# Side-chain changes in a minibinder against a fungal mannosyl-oligosaccharide glucosidase

Target, a fungal mannosyl-oligosaccharide glucosidase (possibly a single domain): MLSLLPPDSPHLGAILDLVRDPEHLWSPYGLRSLSASHPEYGQGENYWKGPIWVQMNYLVLGALHKKYAKEAGPYQEKAQQIYTELRKNVVDNVFKEYERTGYVWEQYDPNNGEGRRSHPFTGWTSLVTLIISEKY

Starting minibinder: VTESDYRRLLIDIMKQVVREGNPDASELFLEVLDSDNKKNAELVAYFIAVQAKKKNPSLARLFKKYAKRSGSRAAKRAYRKIFLQ

Here is the predicted structure of the unmutated complex.
């Protein structure tokens, strides 16, 4: 969805605003899987309703890095700024939780960054190696 | 947290992926090898050389397949050094 938008689309501007907004998707540890202001946020099992998934963040970072930060448009500088900060937030948190626990985790808590659920190294979180290397 | 710290995390994940034995998961190493990040690509090439010396046939097989199909000079050089000498 994100990568399908032209770089001058007003829809891109609206999406970047949601991405960067702490009341919505932004956390110091990576992007939430659901807006923090959504009524379903954190409810029930809370598997997909707010926790940070590295693979979702990988896709967003790829779109920013490969397209919106590279292509001329009204949001080019904003996309680059978001990319730089988001990459740092995601990788720093994965690293810090790895140092603390000895594992990379299936998901991370958007309120404190802590690893949650399971920790198979062959899971989606191993995509952090591509985020580190900026290979999208 | 520094880029050097990031490289430590990268190699530790690679070590554990190898221990888990899933050859499809090892394709992440090959994507890093094909990246524009020269420091990380050389780290992966060195890691693969060490793993081949430990007789890891799954990783060696995957790397051989990738090196034949890739345009990566680092991958082809590592393959020749490990398996043809």
């Amino acid at each position: 969805m994100l990568s399908l938008l032209p770089p001058d689309s007003p829809h891109l501007g609206a999406i970047l605003d949601l991405v960067r907004d702490p009341e919505h998707l932004w956390s110091p540890y990576g992007l939430r899987s659901l807006s923090a202001s959504h009524p379903e946020y954190g409810q029930g099992e809370n598997y997909w309703k707010g926790p940070i998934w590295v693979q979702m963040n990988y896709l967003v970072l790829g779109a920013l890095h490969k397209k919106y930060a590279k292509e001329a448009g009204p949001y080019q500088e904003k996309a680059q700024q978001i990319y730089t900060e988001l990459r740092k937030n995601v990788v720093d948190n994965v690293f810090k939780e790895y140092e603390r626990t000895g594992y990379v985790w299936e998901q991370y808590d958007p309120n404190n960054g802590e690893g949650r659920r399971s920790h198979p190294f062959t899971g989606w979180t191993s995509l952090v190696t591509l985020i580190i290397s900026e290979k999208y | 947290v520094t880029e050097s710290d990031y490289r430590r995390l990268l190699i530790d994940i690679m070590k554990q992926v190898v221990r888990e034995g899933n050859p499809d998961a090892s394709e992440l190493f090959l994507e890093v090898l094909d990246s524009d990040n020269k420091k990380n690509a050389e780290l992966v090439a060195y890691f693969i050389a060490v793993q081949a010396k430990k007789k890891n046939p799954s990783l060696a097989r995957l790397f051989k397949k990738y090196a034949k199909r890739s345009g990566s000079r680092a991958a082809k050089r590592a393959y020749r050094k490990i398996f043809l000498q």

The site comprises two helical stretches of the target and their adjoining loops. The first binder helix lies across target Val91, Phe95, Tyr98 and Ile132 and extends toward Thr122, while the second meets target Ser126, Leu130 and Lys135. The binder has 85 residues, and every residue named here with a higher number belongs to the target.

All structures are computed, and each statement about binding rests on a prediction of the interface, not on a measurement. Each design is made from, and compared with, the baseline, meaning the best design so far.

## 1. V1P/L28K/E31G

Computed binding goes up with V1P/L28K/E31G. In the second binder helix, Leu28 lies against target Ser126 and Leu130, whereas Lys28 meets Trp124 and Leu127. Lysine may suit this spot because its long chain can cover nonpolar surface while its charge stays exposed.

Binder Gly31 gives up most contact with target Leu130 and Lys135, and Pro1 keeps Asp92 and Phe95 but loses Lys96. Binder Phe29 gains contact with Thr129, and Asp34 loses its salt bridge to Lys135. No single mutation can be credited, and all three enter the baseline.

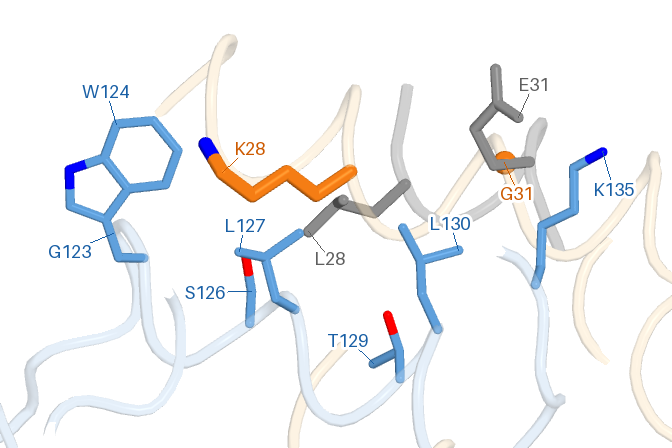
L28K and E31G near target Trp124, Leu127, Leu130 and Lys135, with old side chains gray, new ones orange and target residues blue. These views use one predicted model apiece and draw its polar contacts as dashes; a bond that most other predictions lack is treated as absent in the text.

## 2. Y6L/D12H/V17S

Y6L/D12H/V17S sends computed binding down. All three positions, in the first binder helix, still touch the target. However, Leu6 lacks the hydrogen bond that Tyr6 makes to target Asp92, and His12 lacks the one between Asp12 and target Tyr98. Binder Arg8, Leu9 and Lys28 also lose some packing. The missing hydrogen bonds may contribute to the decline, and the baseline stays.

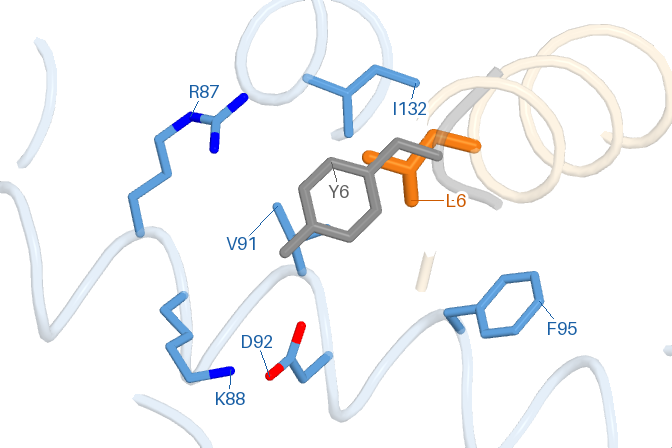
Y6L beside target Val91, Asp92, Phe95 and Ile132.

## 3. N22D/A25G/D36P

With N22D/A25G/D36P, computed binding goes up. In the loop after the first binder helix, Asn22 only grazes target Gly123, but Asp22 hydrogen-bonds to both Thr122 and the Gly123 backbone. A carboxylate is a good acceptor for hydroxyl and backbone amide groups. Binder Gly25 gives up alanine's packing against Thr122, perhaps leaving room for the loop to settle.

Binder Pro36 adds contact with target Glu134. Binder Gln16 now meets Tyr103 and hydrogen-bonds to the backbones of Gly102 and Val104, while Glu20 releases Thr122. The mutations are carried forward together, their separate effects unresolved.

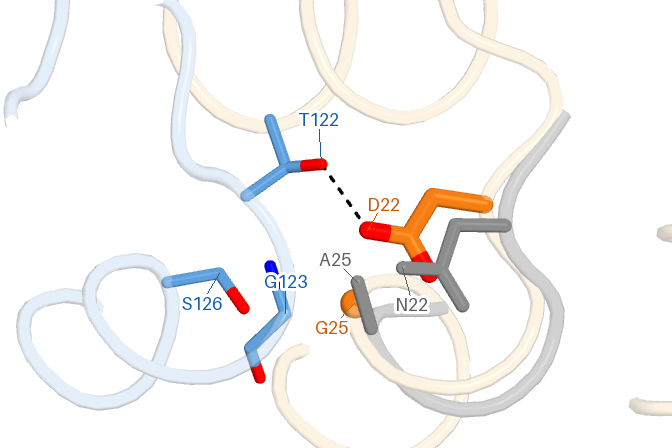
A25G and N22D beside target Thr122, Gly123 and Ser126.

## 4. V17A/D24L/G25A

Computed binding goes down sharply for V17A/D24L/G25A. Binder Val17 rests on target Thr122, a contact the shorter alanine does not hold. Positions 24 and 25 lose their faint contacts around target Gly123, and binder Gln16 loses its bond to Gly102. A poorer fit around Thr122 may disturb the rest of the first binder helix.

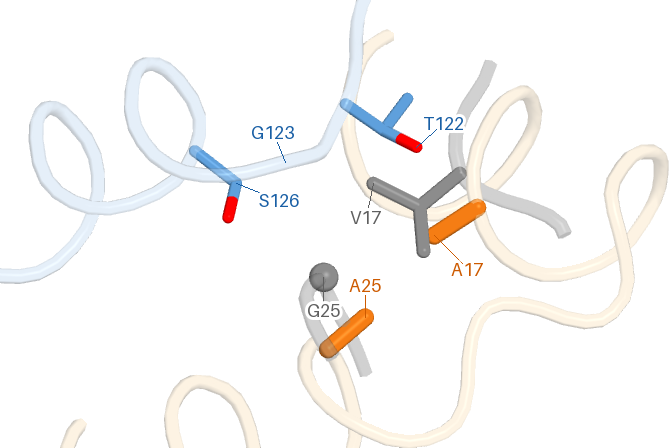
V17A and G25A near target Thr122, Gly123 and Ser126.

## 5. P1V/E20Q/G25A

For P1V/E20Q/G25A, computed binding goes down. Binder Val1 regains target Lys96, and Glu3 forms a salt bridge with Arg87. Against these gains, Gln20 has less contact with target Pro120 than Glu20 does, and binder Gln16 loses Tyr103 and its bond to Val104. Ala25, like glycine, hardly meets the target, so direct contacts do not show whether its return matters.

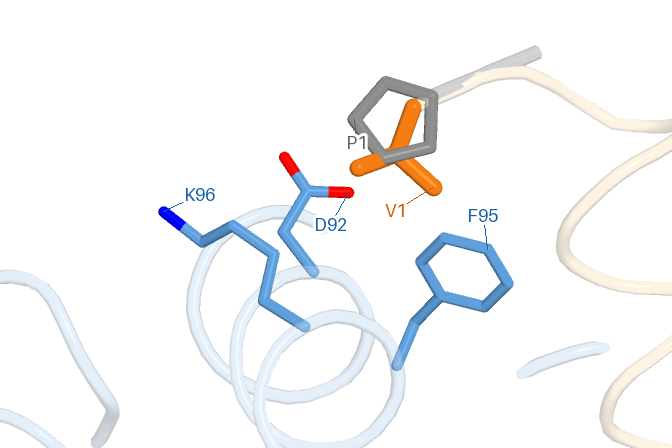
P1V beside target Asp92, Phe95 and Lys96.

## 6. D12F/V17S/F29W

D12F/V17S/F29W takes computed binding far down. In the baseline, binder Asp12, Val17 and Phe29 lie against target Tyr98, Thr122 and Thr129, respectively. The mutant cannot be placed reliably on the target. Crowding by the larger rings and the loss of valine's nonpolar surface are both possible causes.

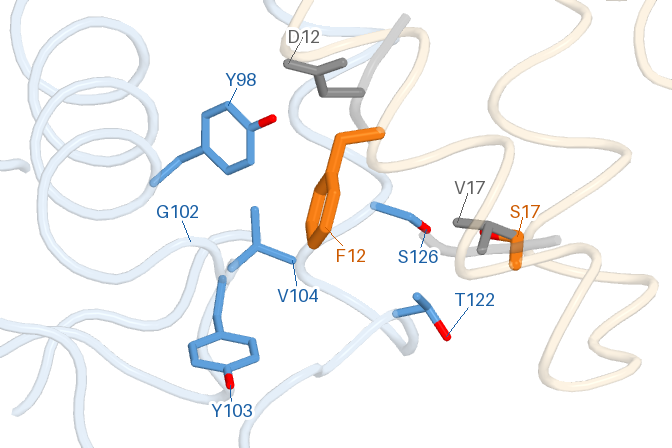
D12F and V17S with target Tyr98, Tyr103, Val104 and Thr122.

## 7. R8Q/I13R/K28T

Computed binding goes down steeply with R8Q/I13R/K28T. Binder Gln8 loses arginine's packing on target Phe95 and its salt bridge to Glu99. Binder Ile13 sits among target Val104, Ser126, Val128 and Thr129. Arg13 reaches the Phe121 backbone but loses Ser126 and Val128, suggesting that a long, charged chain fits poorly here. Binder Thr28 gains Leu130 but drops Trp124 and the baseline's hydrogen bond to Gly123, and Gln16 loses its bonds to the target backbone.

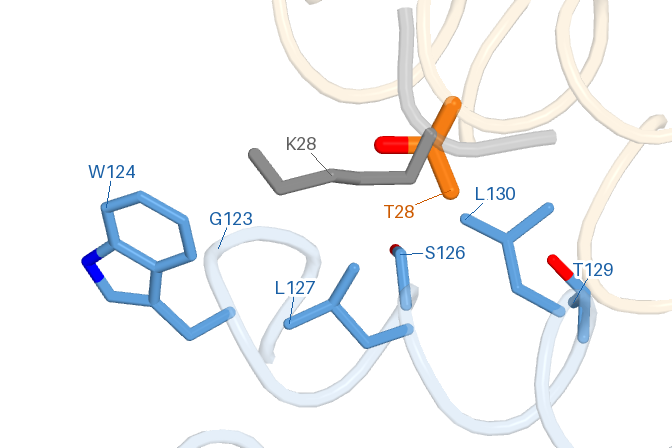
K28T beside target Gly123, Trp124, Ser126, Leu127 and Leu130.

## 8. R8Y/D34E/S35W

With R8Y/D34E/S35W, computed binding goes down by a wide margin, and no dependable bound structure emerges. Tyrosine cannot reproduce the salt bridge from binder Arg8 to target Glu99. Tryptophan may also be too large for the loop position where binder Ser35 meets target Ser133 and Lys135. Binder Asp34 has little contact to lose.

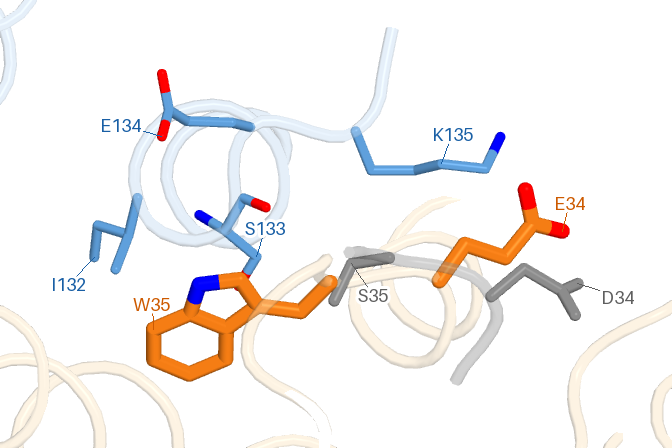
S35W and D34E, laid onto the baseline pose, near target Ser133, Glu134 and Lys135.

## 9. D5E/Y6F/V32I

D5E/Y6F/V32I brings computed binding down sharply. In the baseline, binder Asp5 touches target Phe95, Tyr6 hydrogen-bonds to Asp92, and Val32 fits against Thr129, Leu130 and Ser133. The mutations remove the tyrosine hydroxyl and add a carbon at each of the other positions. The mutant's placement is uncertain, so contacts cannot explain why such conservative changes cost so much.

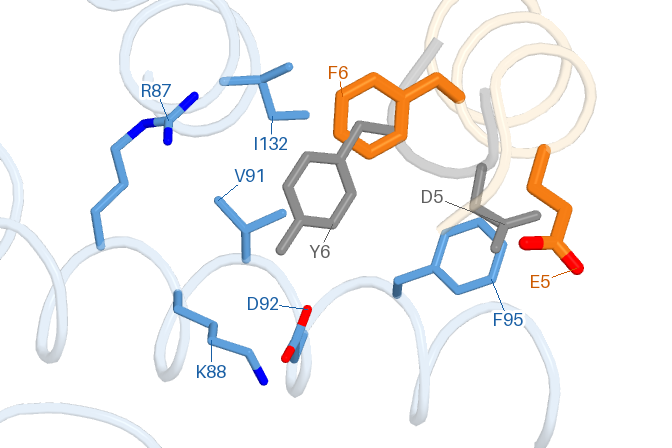
Y6F and D5E near target Val91, Asp92 and Phe95.

## 10. Y6I/K28S/D34A

Computed binding goes down for Y6I/K28S/D34A. Binder Ile6 adds nonpolar contact with target Phe95 and Ile132, but its side chain cannot hydrogen-bond to Asp92. Binder Ser28 keeps Ser126 and Leu127 while losing Trp124 and the Gly123 bond, and position 34 remains marginal. As in design 7, shortening residue 28 appears to sacrifice useful reach.

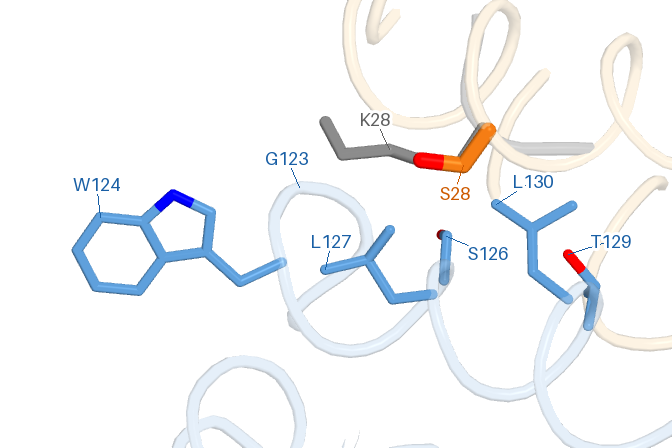
K28S beside target Gly123, Trp124, Ser126 and Leu127.

## 11. L9E/L10N/D34N

L9E/L10N/D34N drives computed binding far down. Binder Leu9 normally occupies a hydrophobic patch formed by target Val94, Phe95, Tyr98 and Ile132, with Leu10 against Thr129. The mutant adopts a different pose, in which none of the new residues holds a stable contact. The cost of burying glutamate's charge in that patch is a likely contributor.

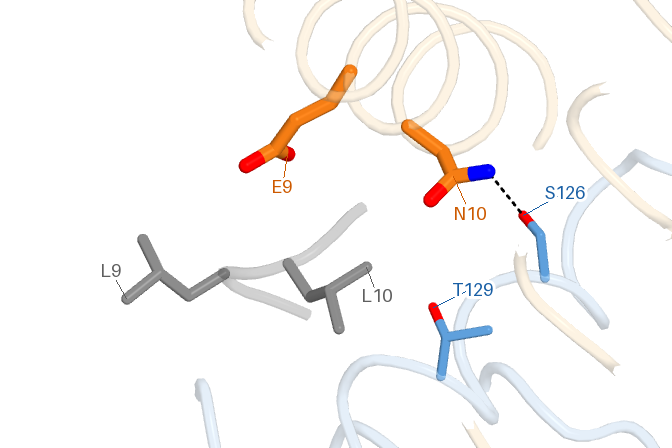
L9E and L10N, with the old binder laid onto the new pose and target Ser126 and Thr129 drawn.

## 12. I13L/D22N/S35N

For I13L/D22N/S35N, computed binding goes down greatly, and the modelled complex is unreliable. Leucine branches differently from binder Ile13 and may fit less well between target Val104 and Val128. Binder Asn22 restores a residue that makes no hydrogen bonds to the target before design 3. Binder Asn35 adds bulk where serine meets target Ser133 and Lys135.

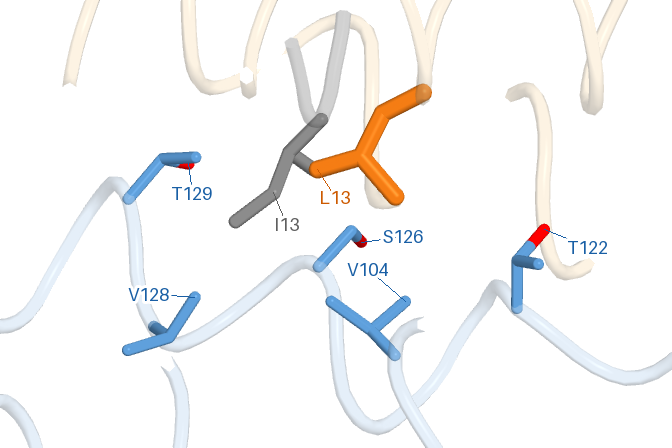
I13L among target Val104, Ser126, Val128 and Thr129.

## 13. I13T/D22S/D24Q

Computed binding goes far down with I13T/D22S/D24Q, again without a trustworthy pose. Threonine keeps the branching of binder Ile13 but is smaller and more polar. Serine may be too short to replace binder Asp22 at target Thr122 and Gly123, while Asp24 has only a glancing contact to lose. Positions 13 and 22 change together, as in design 12, so their effects cannot be separated.

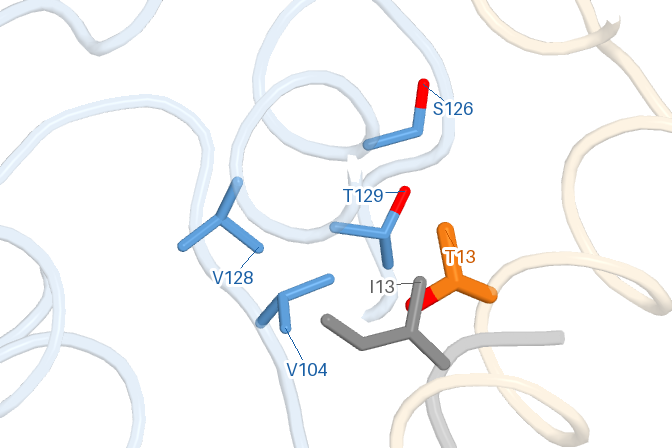
I13T with target Val104, Ser126, Val128 and Thr129.

## 14. D12Y/V17D/D24R

With D12Y/V17D/D24R, computed binding goes down steeply. Binder Tyr12 keeps target Tyr98 and adds Tyr103, Val104 and a hydrogen bond to the Gly102 backbone. Binder Gln16, however, loses Gly102 and Tyr103, suggesting that the ring displaces it. Binder Asp17 scarcely reaches Thr122, and Arg24 makes no lasting contact. Added contacts at one position need not improve the whole interface.

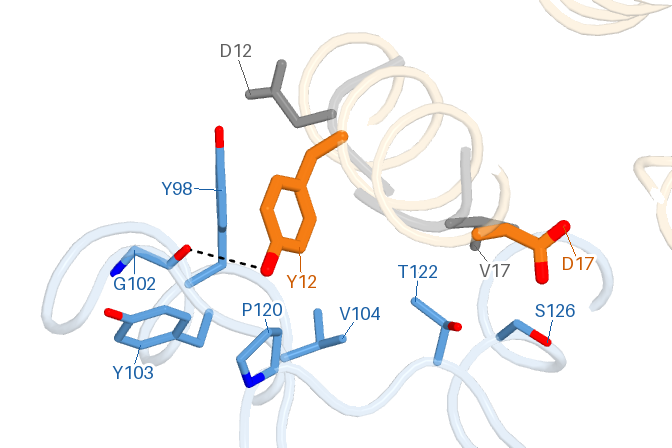
D12Y and V17D near target Tyr98, Gly102, Tyr103, Val104 and Thr122.

## 15. Y6W/Q16I/E20M

Y6W/Q16I/E20M sends computed binding far down and leaves the binder's position unresolved. An isoleucine side chain cannot form the hydrogen bonds that binder Gln16 makes to target Gly102 and Val104. Binder Trp6 is bulkier than tyrosine and offers no hydroxyl to Asp92, while Met20 replaces the glutamate lying on target Pro120. Lost polar anchoring is a plausible explanation.

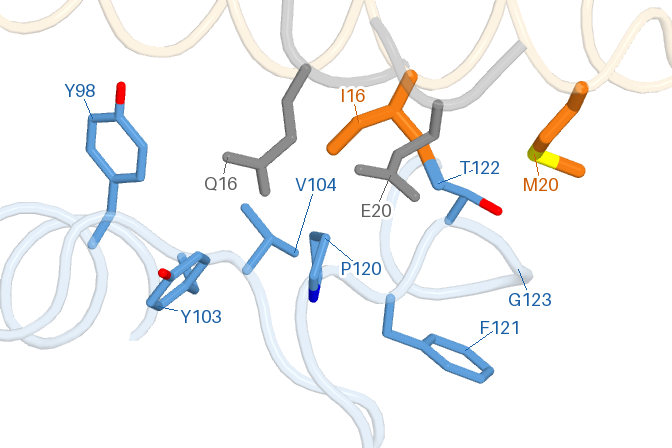
Q16I and E20M near target Tyr103, Val104, Pro120 and Thr122.

## 16. L9F/D22S/V32L

Computed binding goes down sharply for L9F/D22S/V32L. Binder Phe9 keeps leucine's partners and adds target Val104, but binder Ile13 loses Val104 and Val128, possibly through crowding. Binder Ser22 lets go of Thr122 and Gly123, and Leu32 loses Ser133. New hydrogen bonds from binder Glu20 to Thr122 and from Ser35 to the Ser133 backbone apparently do not compensate.

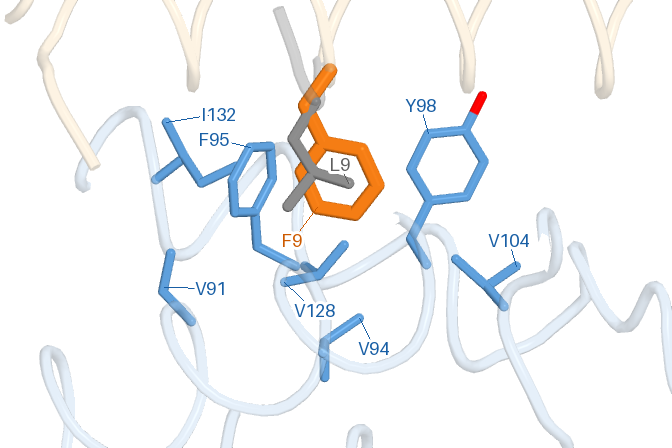
L9F among target Val94, Phe95, Tyr98, Val104 and Ile132.

## The resulting binder and what the target favors

Design 3 is the best overall. It carries V1P/N22D/A25G/L28K/E31G/D36P, its modelled interface is confident, and its computed binding is far above that of the start.

Final sequence: PTESDYRRLLIDIMKQVVREGDPDGSEKFLGVLDSPNKKNAELVAYFIAVQAKKKNPSLARLFKKYAKRSGSRAAKRAYRKIFLQ

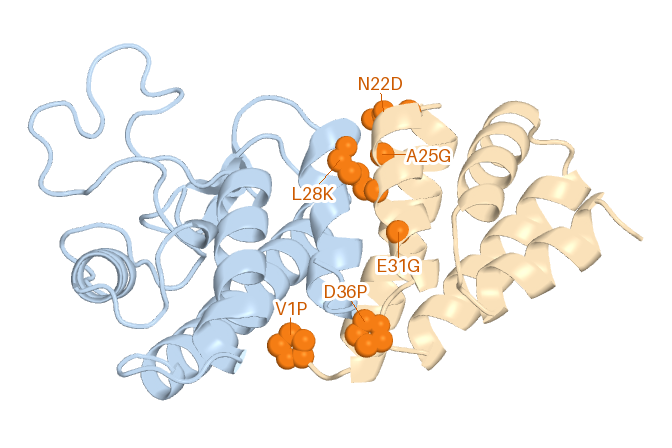
The final complex, with the target pale blue, the binder pale orange and side chains that differ from the start as orange spheres.

Because mutations always come in groups, preferences at single positions are inferences. The predictions favor a core of moderately sized aliphatic binder residues: Leu9 in the patch around target Phe95, Ile13 between Val104 and Val128, Val17 on Thr122, and Val32 against Thr129 and Leu130.

Around that core, they favor polar side chains of suitable reach. Binder Tyr6 hydrogen-bonds to target Asp92, Arg8 pairs with Glu99, Gln16 bonds to the Gly102 and Val104 backbones, and Asp22 engages Thr122 and Gly123. Binder Lys28 extends across Trp124 and Leu127, with a compact Gly25 nearby.

The predictions argue against placing charged or polar residues in the core, enlarging or rebranching its side chains, shortening the polar anchors, or adding aromatic rings that take contacts from their neighbors.